The target is an ABC-type transport auxiliary lipoprotein component from Malonomonas rubra, or possibly one domain of it.

Target sequence: MKKEIIAILTLLLCQGCIQLGSDTQPTRYYLLEPLAEPVVATGSEPLNIKLGPIEFPGYLDRLQIITRGADNAIITAPLDRWAEPLSENFQRTLQENLHRRLGNAEIQLAPWNLNSKPGYQILLTINRFDATLGKQLNVDIRWDIISLSTNGKKTRGHFLSQTEIGKNYGEMVKQLSSALANFSHELAANL

Starting minibinder, 65 residues: GYIYLGNGIYITPEEAPYLHWALTRFQHRYERYREEYGEDNPELRRLYDLAQQLIDIIEEWFRRQ

The target site combined a largely nonpolar set of loop residues, including P53, P111, W112 and L114, with the acidic E55 and strand residues such as L123, T125 and R156. The binder met it mainly with helix 1, adding F62 from helix 2. All structures and binding outcomes here were computed, and none was measured. Each round changed the template, meaning the best design so far, and "position" always refers to the binder.

## Round 1

The changes were H to E at position 28 and R to G at position 32. The histidine lay against target P53, E55 and L123 and hydrogen-bonded to T125 and the L124 backbone. The arginine bonded to target T125 and D144, close to the like-charged R156.

The modelled interaction got far weaker, and the binder could not be placed reliably. An acid near target E55 may have been repelled, and glycine may have loosened the helix.

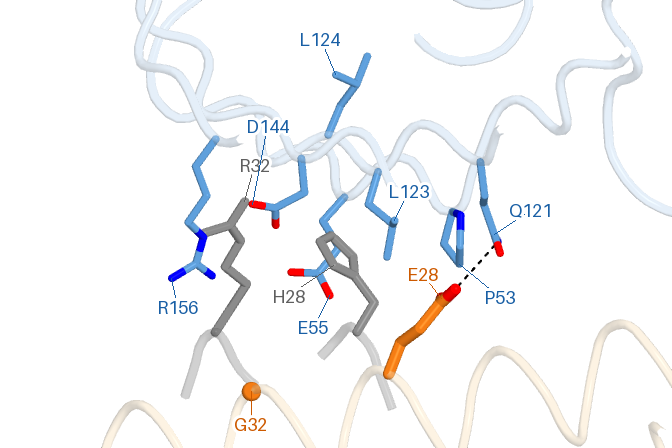
H to E at position 28 and R to G at position 32, with old side chains gray, new ones orange, and target residues including E55, L123 and D144 blue. These views use one predicted model apiece and draw its polar contacts as dashes; the description keeps to bonds found in a majority of the models.

## Round 2

This round combined H to Y at position 20, E to Q at 31, E to R at 36 and L to M at 44. Binder H20 touched target W112 and L114, and binder E31 paired with target K154. The others had no lasting contact.

The set was expected to help and became the template. The tyrosine kept both neighbours, the K154 salt bridge disappeared, the arginine hydrogen-bonded to target N127, and the methionine stayed off the interface. The larger ring or the new bond could explain the gain.

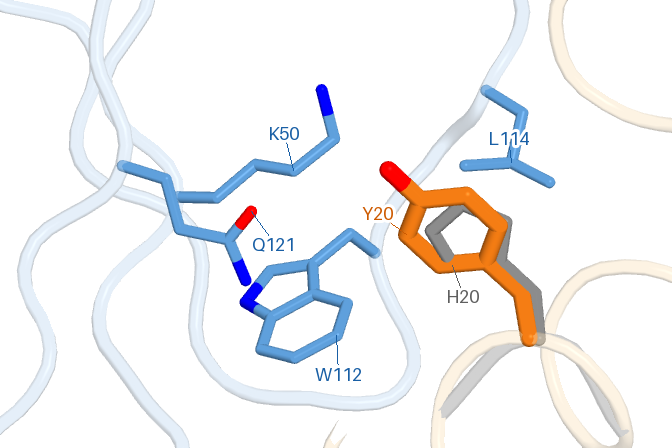
H to Y at position 20, beside target W112 and L114.

## Round 3

Helix 1 received H to E at position 28, R to A at 29, R to L at 32 and R to F at 36. The histidine spanned target P53, E55 and L123 to T125, while the arginines engaged target E55, T125 and N127, respectively.

These changes were expected to hurt greatly. No dependable pose emerged, plausibly because removing three arginines and adding an acid suited the area around target E55 poorly.

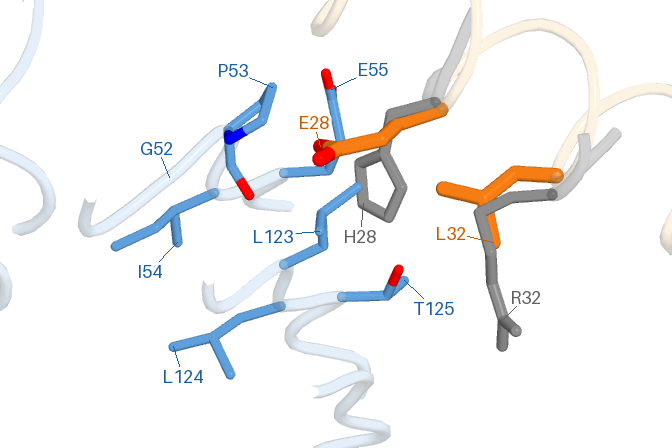
H to E at position 28 and R to L at position 32, overlaid on the earlier pose near target P53, E55 and T125.

## Round 4

The variant carried A to L at position 16, P to S at 17, R to E at 25 and E to L at 35. The alanine grazed target L114 and the proline rested on it. The arginine met target P53 and E55, and the glutamate paired with target R156.

The modelled interaction became much weaker, with no convincing placement. Losing two salt bridges or disturbing the fit at target L114 were both possible causes.

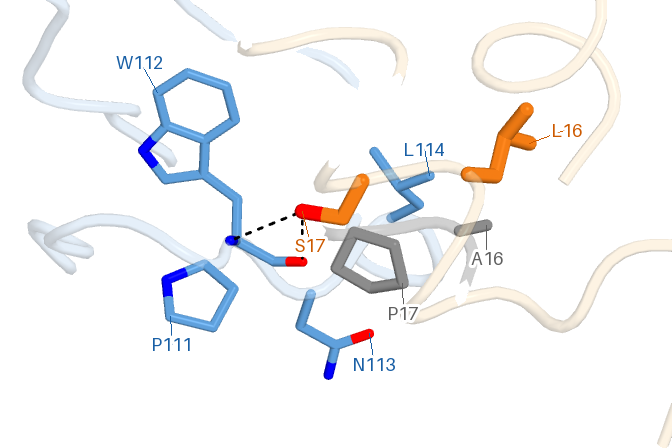
P to S at position 17 and A to L at position 16, near target P111, W112 and L114.

## Round 5

Two valines came in, through A to V at position 16 and P to V at 17. Both old residues touched target L114, the alanine only lightly.

The pair was expected to hurt badly, and the pose became uncertain. Valine branches close to the backbone and may have fitted this early part of helix 1 poorly.

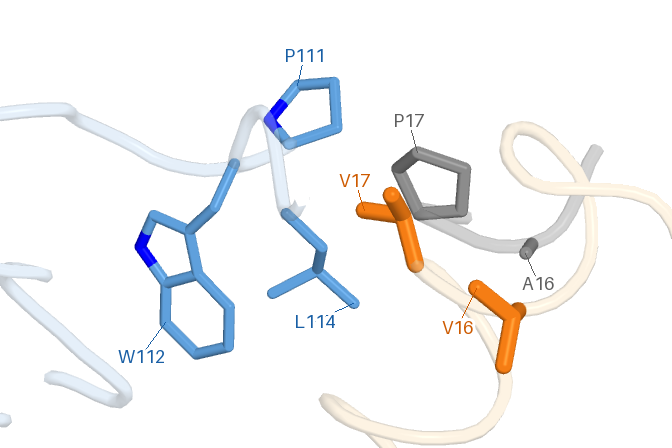
P to V at position 17 and A to V at position 16, with target P111, W112 and L114.

## Round 6

Y to D at position 18 replaced a ring lying on target P111, and R to F at 36 replaced the hydrogen-bond partner of target N127.

The modelled interaction weakened. The aspartate hardly reached P111, and the phenylalanine found no steady partner. Binder W21 took over from R25 on target P53, and binder R32 picked up target N127, but this apparently did not make up for the losses.

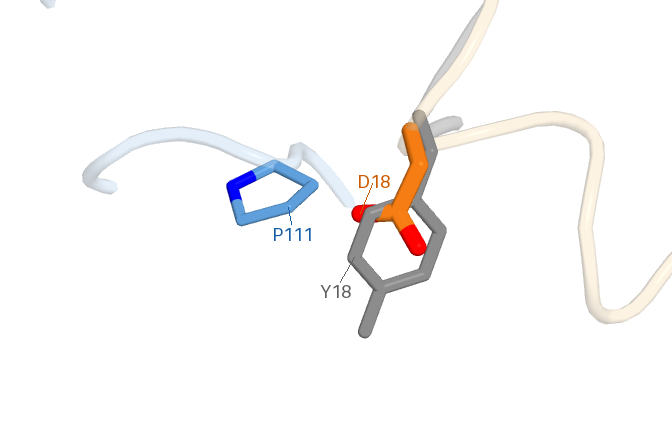
Y to D at position 18, next to target P111.

## Round 7

The changes were W to M at position 21, which had touched target A110 and W112, and F to W at 62, which had touched target L114 and N115.

A far weaker modelled interaction followed, in a shifted pose. The methionine met target P53, P111 and W112. The new tryptophan reached target K50, L114, K117, P118 and L148 and made backbone hydrogen bonds. However, binder Y20 left target L114, and binder H28 lost target P53 and the L124 backbone. The extra contacts seem to have come at the cost of seating helix 1 well.

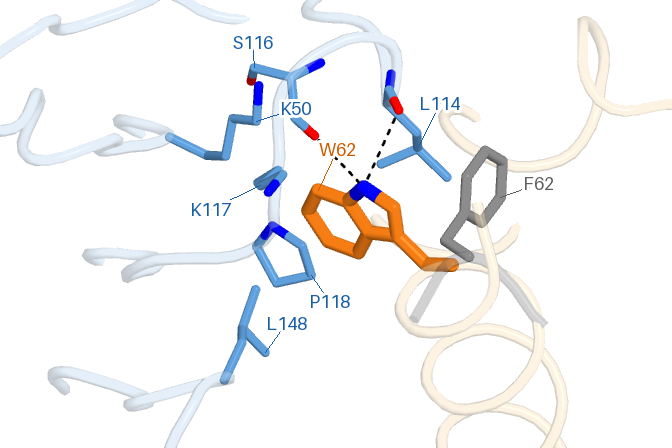
F to W at position 62, with the old binder overlaid on the new pose, among target K50, L114, K117 and P118.

## Round 8

R to E at position 25 came with H to F at 28. The arginine had touched target P53 and paired with E55. The histidine had contacted target P53, E55 and L123 while bonding to L124 and T125.

The modelled interaction got stronger, making this the template. The phenylalanine gave up those hydrogen bonds and lay across target P53, I54, E55 and L123, while the glutamate stayed on P53. Binder R36 now paired with target E55, and binder W21 gained target P111. A nonpolar ring probably suited the proline and leucine, though neither change was tested alone.

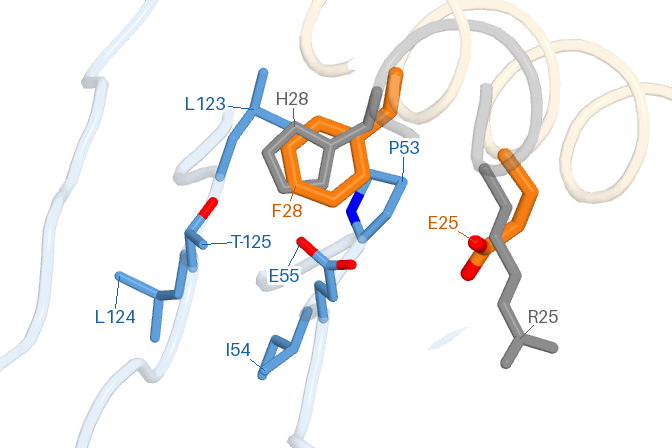
H to F at position 28 and R to E at position 25, facing target P53, I54, E55 and L123.

## Round 9

This round made Y to A at position 20, E to A at 25, R to N at 29 and E to K at 35. On the target, the old residues respectively covered W112 and L114, touched P53, brushed E55 and paired with R156.

Together they were expected to hurt severely, and no trustworthy pose remained. Likely causes included the missing ring and a lysine facing the positive target R156.

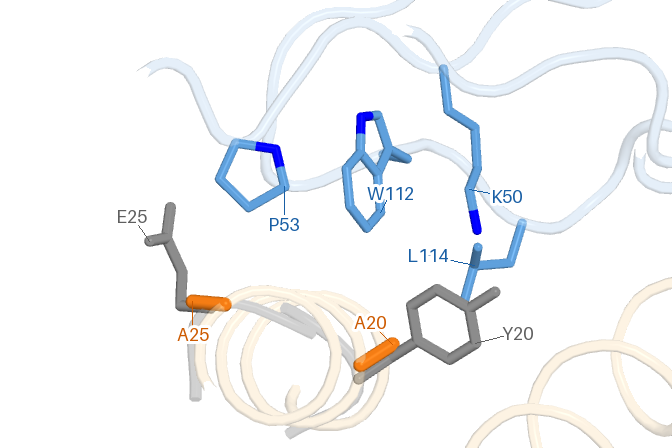
Y to A at position 20 and E to A at position 25, near target P53, W112 and L114.

## Round 10

Y to N at position 20 and E to L at 25 replaced the ring on target W112 and L114 and the acid on target P53.

The modelled interaction was weaker. Leucine kept the P53 contact, but asparagine reached only L114, suggesting that uncovering W112 was costly.

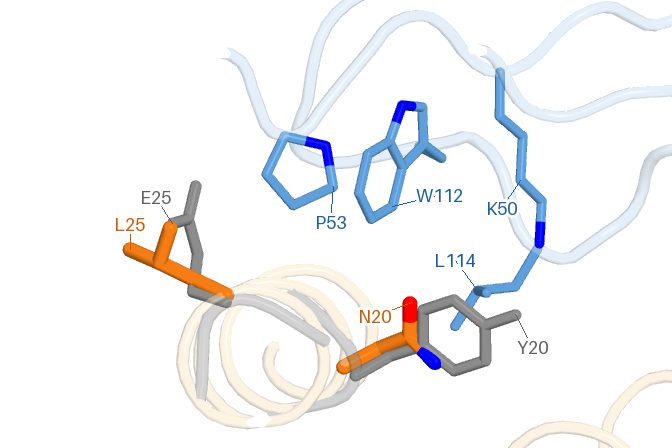
Y to N at position 20 and E to L at position 25, beside target P53, W112 and L114.

## Round 11

The changes were Y to L at position 20, R to W at 32, R to F at 36 and F to M at 62. Both arginines had paired with target E55, the first also touching T125. The two rings had covered target W112, L114 and N115 between them.

The combination was expected to hurt greatly and gave no reliable placement. Swapping the charged partners of E55 for bulky rings may have contributed.

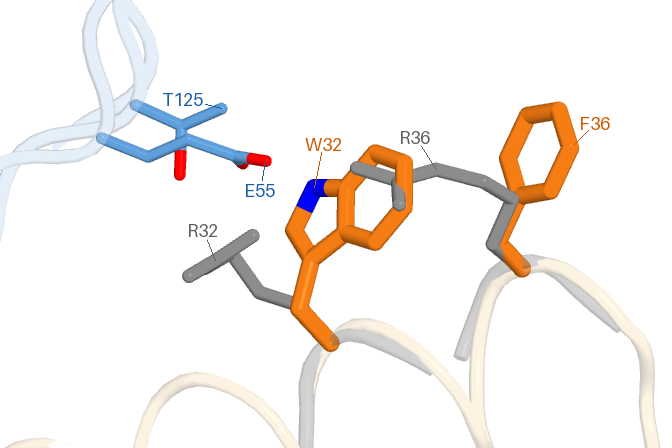
R to W at position 32 and R to F at position 36, overlaid on the earlier pose by target E55 and T125.

## Round 12

Y to M at position 20 was paired with E to K at 25. The tyrosine had rested on target W112 and L114, and the glutamate on target P53.

This was expected to hurt. Lysine retained P53, but methionine touched only L114, and binder W21 lost target P111. A flexible nonpolar chain apparently could not stand in for the ring.

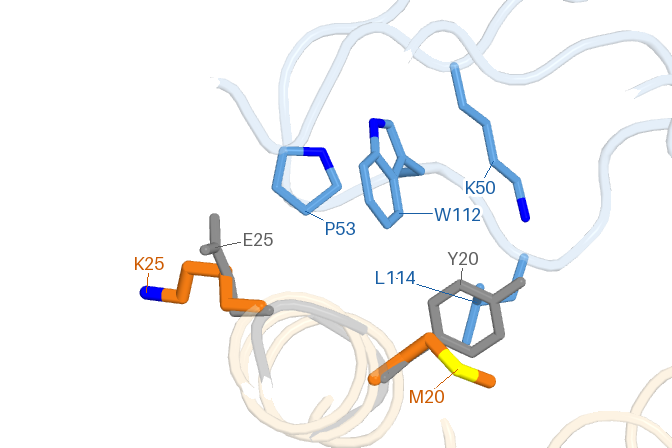
Y to M at position 20 and E to K at position 25, with target P53, W112 and L114.

## Round 13

The variant had E to T at position 25, R to Y at 32, R to H at 36 and I to D at 58. The glutamate had touched target P53, the arginines had paired with target E55, and the isoleucine had skimmed target L114.

The modelled interaction weakened sharply, leaving the pose unresolved. Besides the lost salt bridges, a charge replacing isoleucine in helix 2 might have disturbed the binder's fold.

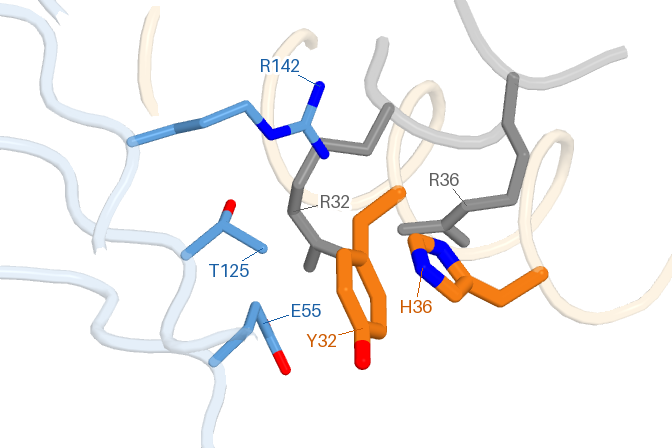
R to Y at position 32 and R to H at position 36, near target E55, T125 and R142.

## Round 14

T to Q at position 24 accompanied R to N at 32. The threonine had sat against target P53 and W112, while the arginine paired with target E55 and touched T125.

The two were expected to help and were carried into the template. Glutamine hydrogen-bonded to target Q121, and asparagine to target E55 and T125. Binder F28 traded contact with target E55 for L124. The amides probably matched these polar partners well, with binder R36 still balancing the charge of E55.

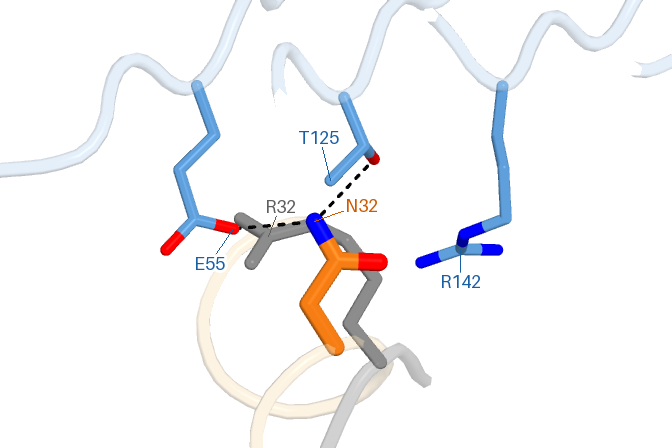
R to N at position 32, with target E55, T125 and R142.

## Round 15

This round brought Y to E at position 20, Q to A at 24, E to D at 35 and R to E at 36. The tyrosine had covered target W112 and L114, and the others had bonded to target Q121, R156 and E55, respectively.

The modelled interaction got weaker. Binder E20 paired with target K50 and the alanine touched target P53 and W112, but the shorter aspartate scarcely reached R156, and binder E36 had no stable partner. The new salt bridge seemingly could not offset the lost packing and bonds.

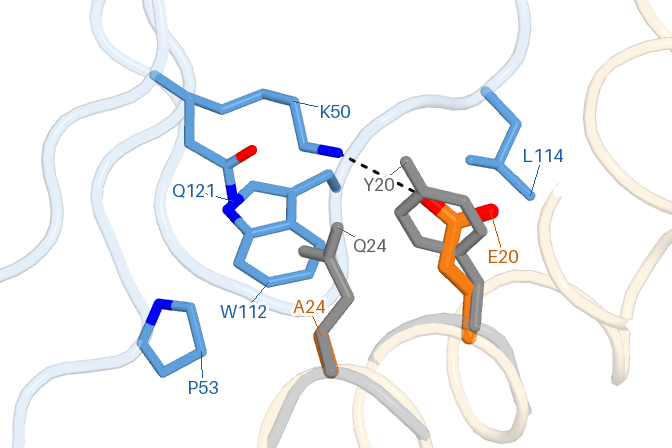
Y to E at position 20 and Q to A at position 24, among target K50, W112, L114 and Q121.

## Round 16

The changes were P to E at position 17, F to L at 28, E to K at 35 and F to T at 62. Binder P17 and F62 had shared target L114, binder F28 had covered target P53, L123 and L124, and binder E35 had paired with target R156.

They were expected to hurt heavily, and no credible pose was found. Reduced nonpolar packing and repulsion from R156 may both have mattered.

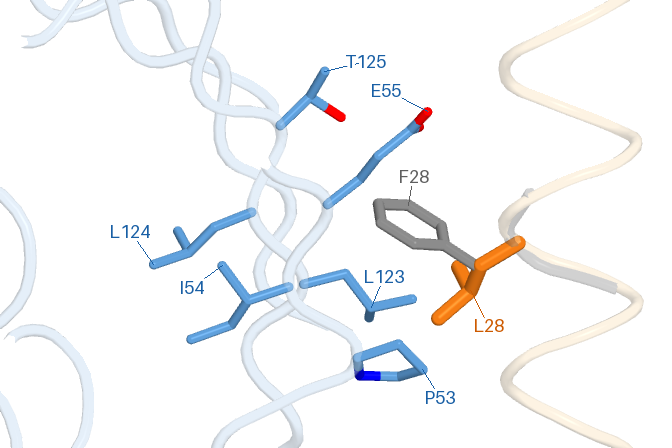
F to L at position 28, overlaid on the earlier pose against target P53, L123 and L124.

## Round 17

A to E at position 16 joined Q to Y at 24, F to Y at 28 and F to P at 62. On the target, the alanine had grazed L114 and the glutamine had bonded to Q121. The first phenylalanine had covered target P53, L123 and L124, and the second L114 and N115.

The modelled interaction became far weaker, without a dependable placement. Proline may have disrupted helix 2, and the tyrosines may have crowded the interface.

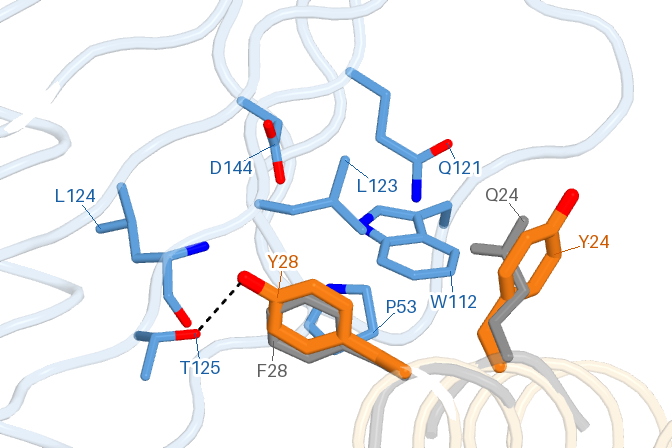
F to Y at position 28 and Q to Y at position 24, near target P53, Q121 and L123.

## The best design and what the predictions favored

The round 14 design was best overall, with a far stronger modelled interaction than the start and a confidently predicted interface. It carried the changes from rounds 2, 8 and 14.

Final sequence: GYIYLGNGIYITPEEAPYLYWALQEFQFRYQNYRERYGEDNPEMRRLYDLAQQLIDIIEEWFRRQ

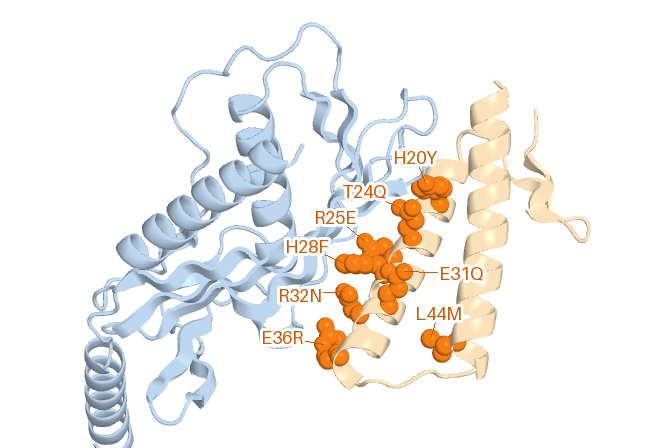
The whole final complex, with the target pale blue, the binder pale orange and side chains that differ from the start as orange spheres.

Changes always came in groups, so preferences at single positions are inferred. The predictions favored rings against the target loop from A110 to N115: proline at position 17, tyrosines at 18 and 20, tryptophan at 21 and phenylalanine at 62. They also favored phenylalanine at 28, over target P53, L123 and L124.

The target's polar residues were best served by glutamine at position 24 for Q121, asparagine at 32 for E55 and T125, glutamate at 35 for R156 and arginine at 36 for E55. Position 25 touched target P53 with acidic, basic or nonpolar side chains.

The predictions argued against variants with a nonaromatic residue at position 20, an acid at 28, lysine at 35, rings at 32 or 36, or replacements at 16, 17 or 62. They favored keeping helix 1 seated along the site over gaining contacts in a shifted pose.